# Reading a binder interface on an acyl-CoA thioester hydrolase

The target is an acyl-CoA thioester hydrolase from Ekhidna, possibly one domain of it. Enzymes of this family cut the thioester bond that joins an acyl group to coenzyme A.

Target sequence: MSEVKYKFRVRWADLDPNGHMRHTAYNDYCAQARLMYFEEISMPFQKLLEMNVGPILFREDTRFFKEIRMNEEFEVGFTISKLRKDGSKWSFRHNIYTKDGDLSAKIDVDGAWLDIEKRRTTVPPAELSGLLNDGIKSEDFEWIPDKVKA

The site combines helices, strands and loops, with greasy residues such as Phe45 and Leu57 lying among charged ones such as Glu39 and Arg119. The binder is a 92-residue helical minibinder, and modelling finds no pose it can trust for the starting design.

Starting binder: GEKSPLEEALEFAEEAVEYVEEAEEELDDEDELEYARVSAAGFVLVASFLKEGGVDPAELREKADELKSRVRNPDAKRAIDNYLALFERSLQ

The two are predicted to dock like this:
């Protein structure tokens, strides 16, 4: 199993006063990486809207380890760390690496799919759930159990 | 009576939050619940403007700022900003 990675370069607007990439910029690059991943699996954001679904986040956890400085290249990883088999609930992990390959940060996001017209969470269309099930998984990947009815 | 787009988005965001809570049975932490609710509300707001077409980005930002003014959790405010960034990317 291999992590998908996207290369970026720190911009002037991304810096804090100490010349390091500001912490909120990390999450912004993770959002871009998610879009790039979906584009690569033939699910660009416009197609998701046409399918009447969109991602929503419930939780975002960020841990920082090493700074990234102005004009440095860095990589944002993407793996699926948790998934319900029908695709209705998921977690993604973004490991962010310095130019030297050191772990700079680890971001975990938990989310689900929203039906845009009904404005409620939904099981995504089978094409989308299939692509998620075939996606690159983290080493510690876990299946989210099917929802148990009370 | 006719409701404003913001009123409709907020009402539907409350419904989305309710369904999110059911799907996230482990979410007992009030800050995590607020994050999920605001994230759903922000997405519904952005998605509603995208689907209607002819959307003025300045109006969307104004409505997003109104939603953010009701939120205490800074991570929840950032989630709304992330959906705005997705909107801007989708226009390219």
């Amino acid at each position: 199993m291999s992590e998908v990675k996207y290369k970026f370069r720190v911009r002037w607007a991304d810096l804090d006063p100490n010349g390091h990439m500001r912490h909120t910029a990390y999450n912004d690059y993770c959002a871009q990486a998610r879009l790039m991943y979906f584009e690569e699996i033939s699910m660009p954001f416009q197609k998701l809207l046409e399918m009447n679904v969109g991602p929503i986040l419930f939780r975002e956890d960020t841990r920082f380890f090493k700074e990234i400085r102005m004009n440095e290249e860095f990589e944002v990883g993407f793996t699926i760390s948790k998934l319900r088999k029908d695709g209705s609930k998921w977690s993604f992990r973004h490991n962010i690496y310095t130019k030297d390959g050191d772990l700079s940060a680890k971001i975990d996001v938990d989310g689900a799919w929203l039906d845009i017209e009904k404005r409620r969470t939904t099981v995504p269309p089978a094409e989308l759930s299939g692509l998620l099930n075939d996606g690159i998984k983290s080493e510690d990947f876990e299946w989210i159990p099917d929802k148990v009815k009370a | 009576g006719e409701k404003s787009p913001l009123e409709e988005a907020l009402e539907f965001a409350e419904e989305a939050v309710e369904y999110v809570e059911e799907a996230e049975e482990e979410l007992d932490d009030e800050d995590e619940l607020e994050y999920a609710r605001v994230s759903a509300a922000g997405f519904v707001l952005v998605a509603s403007f995208l689907k209607e077409g002819g959307v003025d980005p300045a109006e969307l930002r104004e409505k997003a700022d109104e939603l953010k003014s009701r939120v205490r959790n800074p991570d929840a405010k950032r989630a709304i900003d992330n959906y705005l960034a997705l909107f801007e990317r989708s226009l390219q």

Structures and outcomes alike are computed: each answer reports how binding is expected to change, and nothing here was measured. Each candidate carries one or more swaps on the parent, the best design so far, and replaces it only if predicted to bind better.

## Helix 1 and the Phe58–Lys89–Thr121 patch

Would the Val20→Glu variant be predicted to bind the target less well than the parent?

No, it is predicted to bind far better, and it becomes the parent. The starting design gives no reliable contacts for Val20, in helix 1. Glu20 packs on the target's Phe58 and Thr121, hydrogen-bonds to Thr121 and forms a salt bridge with Lys89. A negative side chain probably suits this patch because Lys89 is positive.

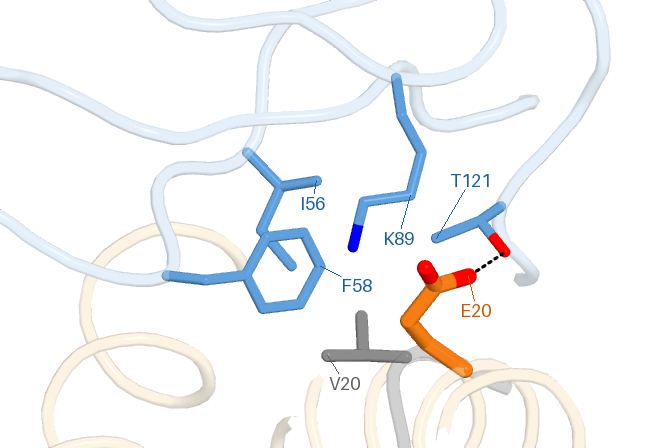
Val20→Glu in close-up, old side chain gray and new one orange, with the target's Ile56, Phe58, Lys89 and Thr121 in blue. Throughout, dashed lines are the polar contacts of just the one model drawn; a bond that most other predictions lack is treated as absent in the text.

## Helix 2 along the Phe45 pocket and the Leu57 strand

Can you tell me whether Tyr35→Phe, Phe43→Tyr and Leu50→Met together improve or worsen predicted binding?

They worsen it by a wide margin, so the parent stays. All three sit in helix 2. Phe35 still covers the target's Leu57, Phe58 and Arg59 but loses a hydrogen bond to Glu60. Tyr43 gains one to the backbone of Val53 yet no longer touches Leu49. Met50 keeps its neighbors, Phe45 and Leu49. One possible cost is a polar hydroxyl at position 43, in a largely greasy pocket, though the three swaps cannot be separated.

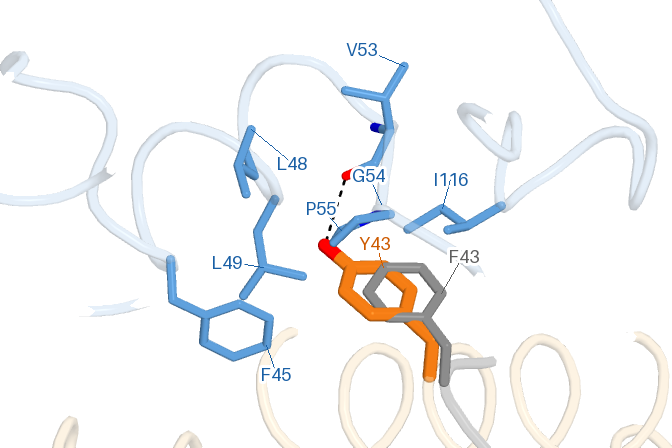
Phe43→Tyr beside the target's Phe45, Leu48, Leu49, Val53, Gly54, Pro55 and Ile116.

Up, down, or flat: predicted binding after Glu15→Tyr, Tyr35→Ser and Asn82→His?

Down, and far down; the parent stays. In helix 1, Tyr15 rests on the target's Arg119 but loses Glu15's salt bridge to it. In helix 2, Ser35 keeps only Phe58 and a hydrogen bond to the backbone of Leu57. His82, in helix 4, still meets Ala31, as Asn82 did. Serine is probably too small to cover the strand as tyrosine does, but the swaps came together.

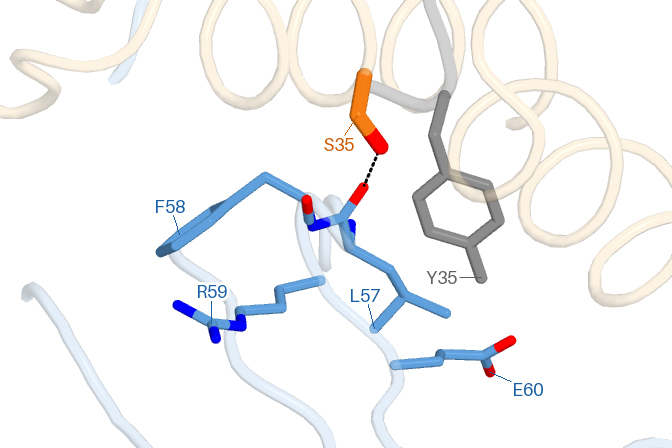
Tyr35→Ser beside the target's Leu57, Phe58, Arg59 and Glu60.

Could you be kind and say whether, after Leu33→Arg and Ala64→Ile, the binder is expected to attach better than before?

No, it is expected to attach far less well, and the parent stays. Leu33 is in helix 2 and Ala64 in helix 3, and neither has a lasting contact with the target. The candidate yields no trustworthy pose, so the contacts cannot explain the drop.

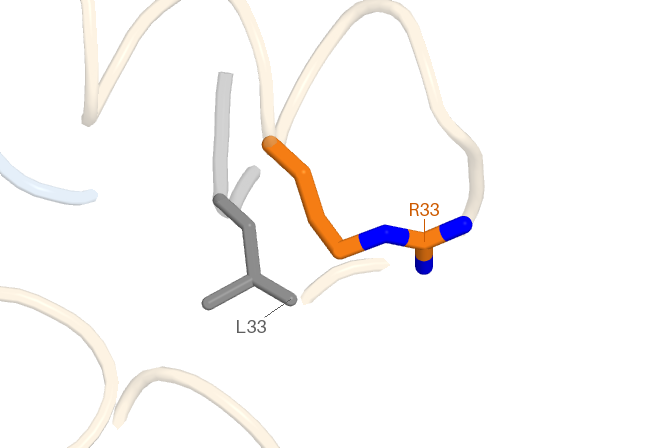
Leu33→Arg, with no target residue close enough to be drawn.

## Helix 1 beside Arg119

Would the Phe12→Ile, Glu26→Asp and Ser90→Ala variant be predicted to bind less well than the parent?

No, it is predicted to bind better, and it becomes the parent. In helix 1, Phe12 packs on the target's Leu114, Ile116 and Arg119, while Ile12 keeps only Arg119. Positions 26, in a loop, and 90, in helix 4, have no steady contact before or after. The contacts do not account for the gain, and no single swap can claim it.

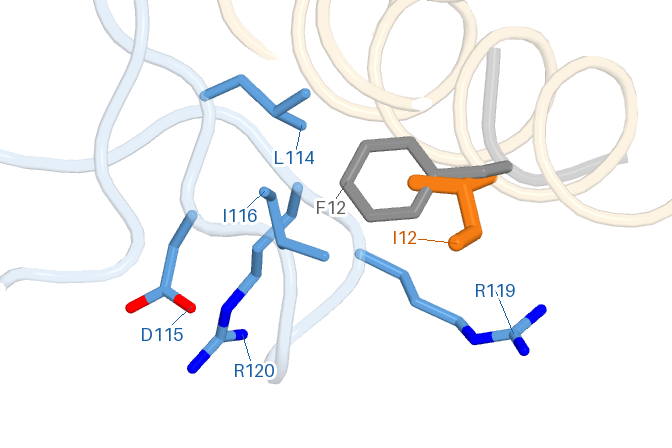
Phe12→Ile beside the target's Leu114, Asp115, Ile116, Arg119 and Arg120.

## Helix 2 across Ile56, Leu57 and Phe58

Can you tell me whether Ala36→Gly with Asp75→Leu improves or worsens predicted binding?

It improves it greatly, and both swaps are carried forward. In helix 2, Ala36 packs on the target's Phe58; Gly36 instead forms a backbone-to-backbone hydrogen bond with Leu57. In helix 4, Asp75 touches nothing steadily, while Leu75 packs on Asn27 and Glu60. Glycine, having no side chain, plausibly leaves room for the backbones to meet, but the shares of the two swaps are unknown.

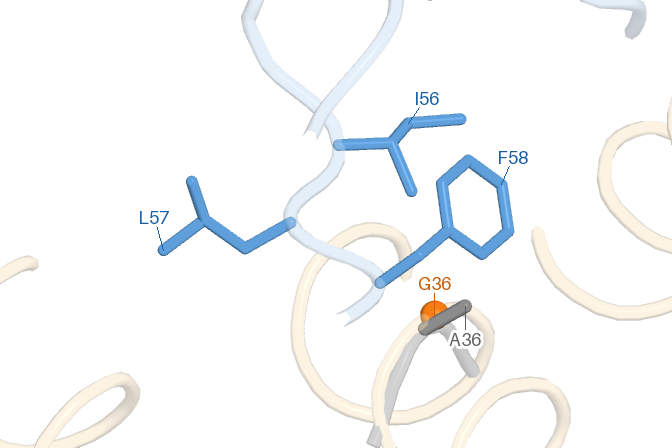
Ala36→Gly beside the target's Ile56, Leu57 and Phe58.

Up, down, or flat: predicted binding after Glu20→Gln, Ala40→Leu and Phe43→Gln?

Down, by a large amount; the parent stays. In the parent, Glu20 meets the target's Phe58 and Thr121, Ala40 packs on Ile56, and Phe43 fills a pocket lined by Phe45, Leu49, Val53, Gly54, Pro55 and Ile116. The candidate gives no dependable pose to compare. Polar glutamine is probably a poor match for that greasy pocket, though it is only one swap of three.

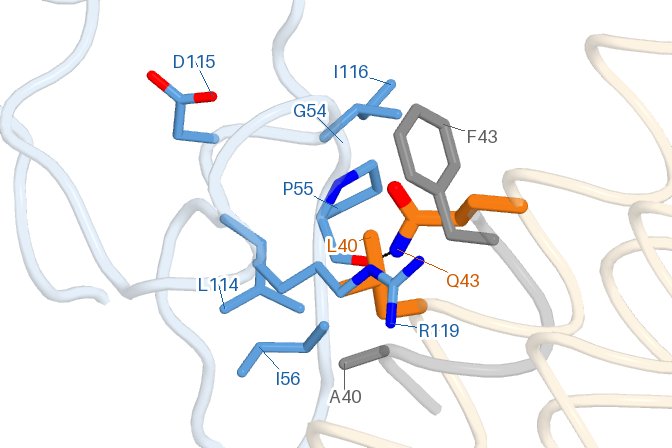
Phe43→Gln and Ala40→Leu beside the target's Gly54, Pro55, Ile56, Leu114, Asp115, Ile116 and Arg119.

Could you be kind and say whether, after Glu24→Trp and Glu32→Pro, the binder is expected to attach better?

No, it is expected to attach far less well, and the parent stays. Glu24, in a loop, forms salt bridges with the target's Arg84 and Lys89; Trp24 packs on Phe58 and Lys89 instead. Glu32, in helix 2, pairs with Arg59 and packs on Phe58, and Pro32 keeps only Phe58. Losing negative charge opposite positive residues is a likely cost, shared between the swaps in unknown parts.

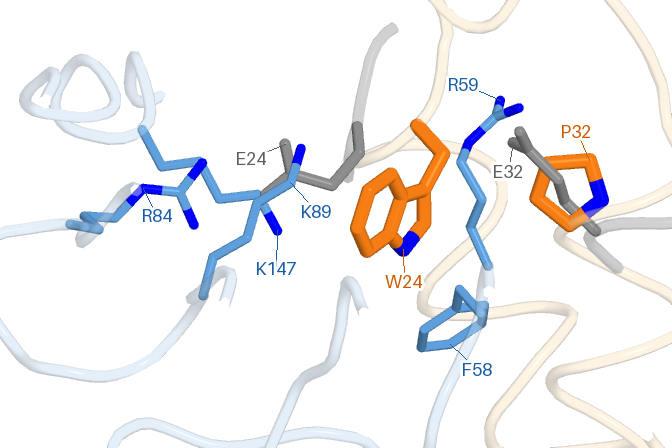
Glu24→Trp and Glu32→Pro beside the target's Phe58, Arg59, Arg84, Lys89 and Lys147.

Would the Pro5→Ala, Ser39→Gln and Lys51→Ala variant be predicted to bind less well than the parent?

Yes, far less well, so the parent stays. Pro5, in helix 1, has no steady contact. In helix 2, Ser39 packs on the target's Ile56 and Leu57 and hydrogen-bonds to the backbone of Leu57, while Lys51 hydrogen-bonds to Asn52. No reliable pose shows what replaces these. Glutamine may be too large for serine's place, but the trio hides each swap's share.

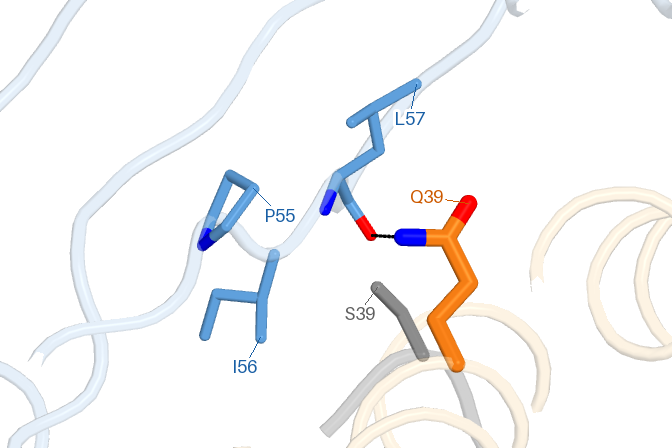
Ser39→Gln beside the target's Pro55, Ile56 and Leu57.

## The flanks at Thr121 and Glu39

Can you tell me whether Tyr19→Asn, Ser39→Ile and Arg89→Tyr improve or worsen predicted binding?

They worsen it severely, and the parent stays. Tyr19, in helix 1, packs on the target's Arg120 and Thr121; Ser39 holds the Leu57 strand; Arg89, in helix 4, forms a salt bridge with Glu39. The model settles on no clear pose afterward. Tyrosine lacks the positive charge to pair with the target's Glu39, a plausible part of the loss.

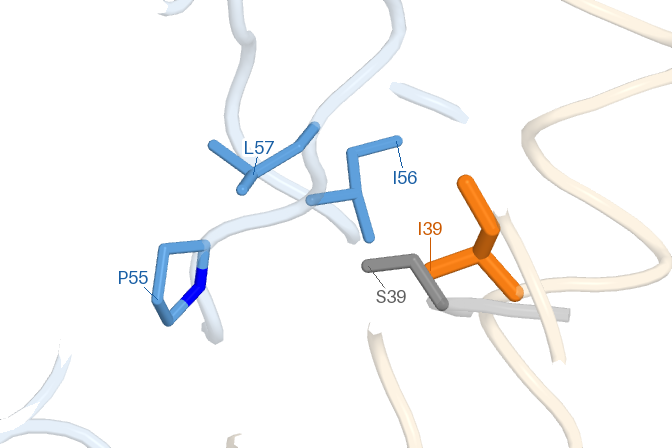
Ser39→Ile beside the target's Pro55, Ile56 and Leu57.

Up, down, or flat: predicted binding after Tyr19→Phe and Arg89→Ala?

Down, again by a large amount; the parent stays. Phe19 still packs on the target's Thr121 but leaves Arg120. Ala89 has no steady contact, so the salt bridge with Glu39 is gone. Helix 1 also loses contacts with Arg119, through Glu11, Glu15 and Ala16. The uncharged alanine is a likely contributor, though not an isolated one.

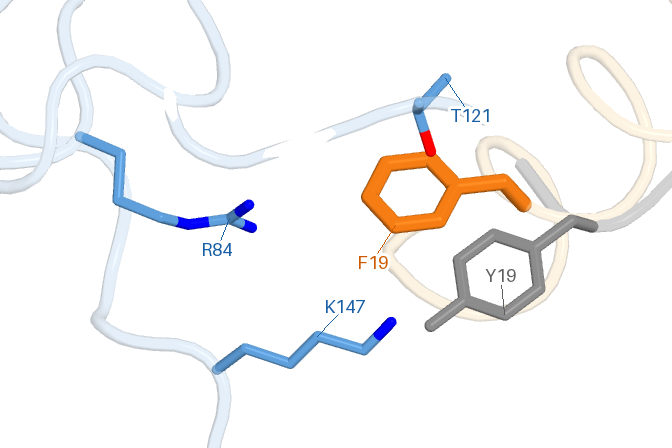
Tyr19→Phe, the old binder laid onto the new pose, beside the target's Arg84, Thr121 and Lys147.

## Between Leu57 and the Asn27–Asp28 corner

Could you be kind and say whether, after Gly36→Val and Leu75→Asn, the binder is expected to attach better?

No, it is expected to attach far less well, and the parent stays. Val36 packs on the target's Phe58 but gives up the backbone hydrogen bond with Leu57. Asn75 loses Leu75's packing on Asn27 and Glu60. Valine's bulk may keep the two backbones apart, but the pair was tried together.

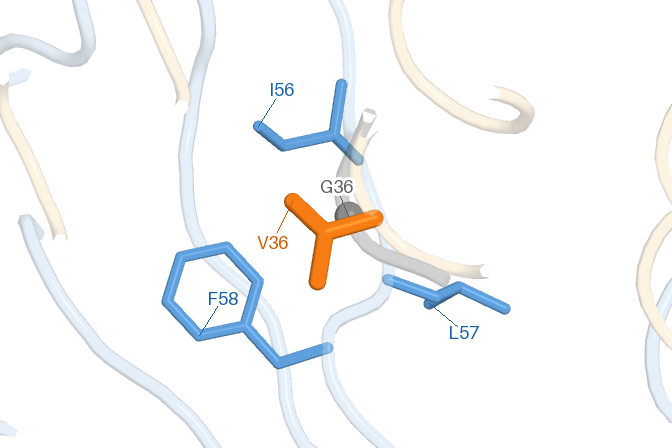
Gly36→Val beside the target's Ile56, Leu57 and Phe58.

Would the Glu11→Lys, Glu15→Phe and Arg78→Glu variant be predicted to bind less well than the parent?

Yes, far less well; the parent stays. In helix 1, Glu11 and Glu15 form salt bridges with the target's Arg119; in helix 4, Arg78 forms one with Asp28. No pose emerges with confidence for the candidate. Lys11 and Glu78 would set like charge against like, a probable cause, with Phe15's share unknown.

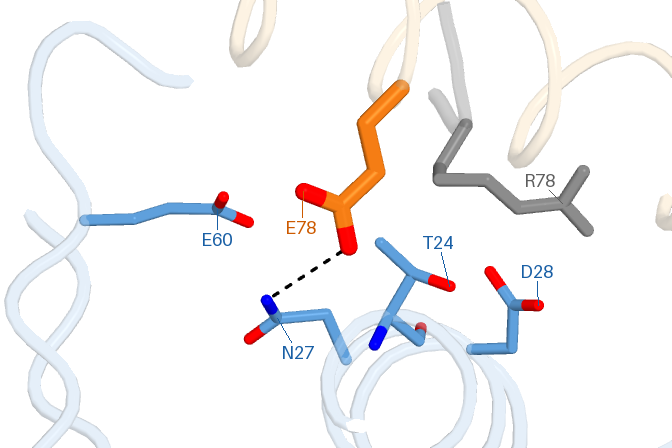
Arg78→Glu beside the target's Thr24, Asn27, Asp28 and Glu60.

Can you tell me whether Ala23→Glu improves or worsens predicted binding?

It worsens it greatly, and the parent stays. This swap is alone, so the drop belongs to it. Ala23, in helix 1, only grazes the target's Lys147; Glu23 packs on and hydrogen-bonds to Thr121. Meanwhile Ala16 loses contacts with Arg119 and Arg120, and Val17 loses Phe58. The larger side chain perhaps gains its own contact at its neighbors' expense.

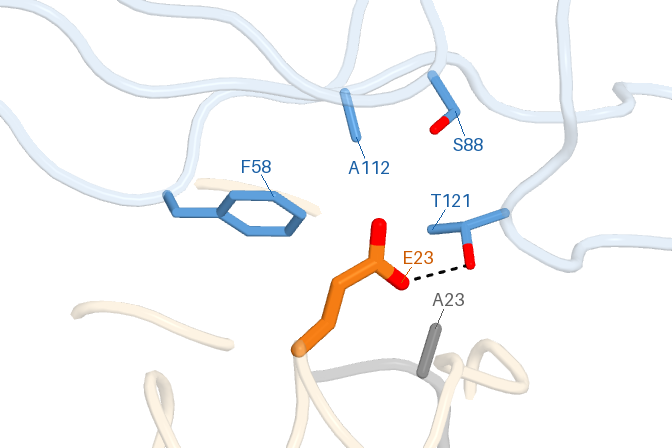
Ala23→Glu, the old binder laid onto the new pose, beside the target's Phe58, Ser88, Ala112 and Thr121.

Up, down, or flat: predicted binding after Leu75→Arg?

Down, clearly, and the parent stays. Again the swap is alone. Leu75 packs on the target's Asn27 and Glu60; Arg75 replaces this with a hydrogen bond to the backbone of Glu60. Leucine's greasy packing seems worth more here than that polar contact.

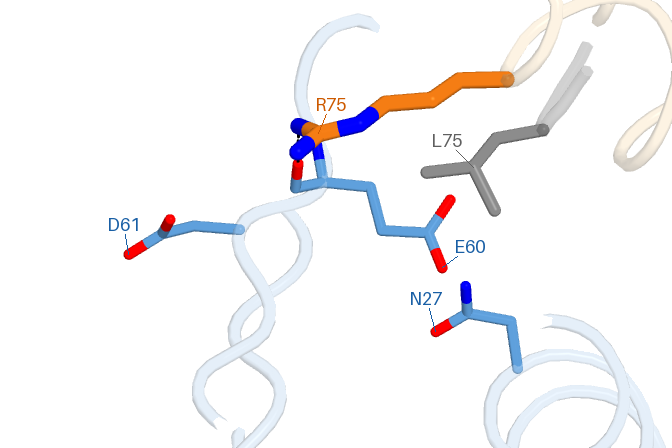
Leu75→Arg beside the target's Asn27, Glu60 and Asp61.

## The Gln46–Glu50 edge

Could you be kind and say whether, after Tyr35→Leu, Leu50→Tyr and Leu86→Ala, the binder is expected to attach better?

Yes, it is expected to attach better, and it becomes the parent. Leu35 keeps the target's Leu57, Phe58 and Arg59 but drops Glu60. Tyr50 packs on Gln46, Leu49 and Glu50 and hydrogen-bonds to Gln46 and Glu50, where Leu50 met only Leu49. Ala86, in helix 4, still packs on the target's Leu35 and Phe45. Tyrosine's polar hydroxyl probably suits this edge, though the gain is shared among three swaps.

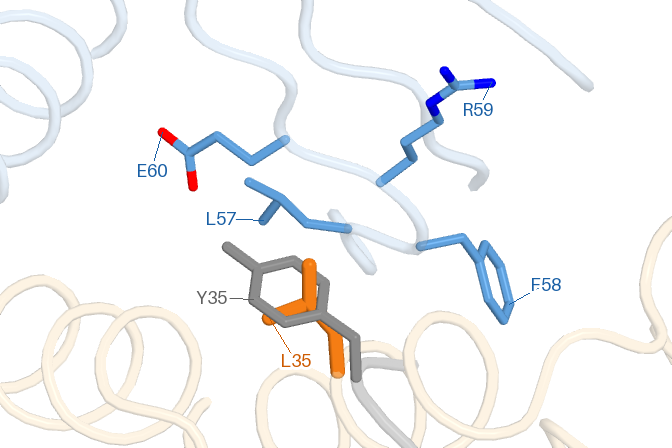
Tyr35→Leu beside the target's Leu57, Phe58, Arg59 and Glu60.

Would the Ile12→Phe and Tyr50→Met variant be predicted to bind less well than the parent?

Yes, far less well, so the parent stays. Phe12 regains the target's Leu114 and Ile116 while keeping Arg119. Met50 packs on Phe45 and Leu49 but loses both hydrogen bonds, which its side chain is poorly suited to replace. That is a likely cost, not an isolated one.

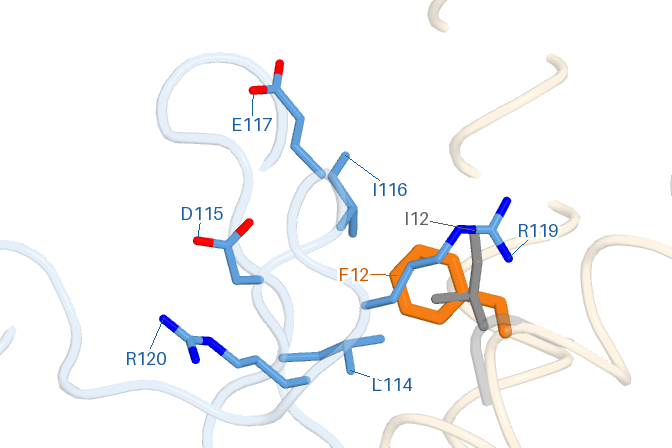
Ile12→Phe beside the target's Leu114, Asp115, Ile116, Glu117, Arg119 and Arg120.

The best design is therefore the candidate with Leu35, Tyr50 and Ala86, predicted to bind far better than the start.

Final binder: GEKSPLEEALEIAEEAVEYEEEAEEDLDDEDELELGRVSAAGFVLVASFYKEGGVDPAELREKADELKSRVRNPLAKRAIDNYLAAFERALQ

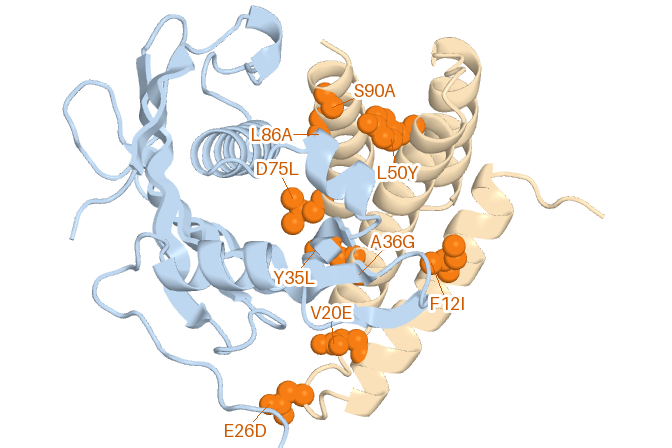
The whole final complex, target pale blue and binder pale orange, with side chains that differ from the start as orange spheres.

## What this target wants from a binder

The predictions favor acidic side chains on helix 1 facing the target's basic residues: Glu8, Glu11 and Glu15 toward Arg119, and Glu20 near Lys89 and Thr121. Only the gain from Glu20 over valine was isolated. Glu24 adds charge pairing with Arg84 and Lys89. Position 23 favors small alanine; glutamate there, tested alone, is predicted to be costly.

On helix 2, Phe43 fills the greasy pocket, and polar replacements appear only in losing groups. Leu35 covers the Leu57 strand, though tyrosine also served there. Gly36 and Ser39 stay small beside that strand, and bulkier swaps at either fare badly, always in company. Tyr50 suits the polar edge at Gln46 and Glu50.

On helix 4, Leu75 is favored over arginine by a direct test. Arg78 and Arg89 offer positive charge to Asp28 and Glu39, and every group that removes either one is predicted to lose heavily.

What to avoid, then, is like charge facing like, polar groups in the Phe45 pocket, and bulk against the Leu57 strand. Position 12 keeps its doubt: isoleucine sits in the best design, yet its contacts do not show why.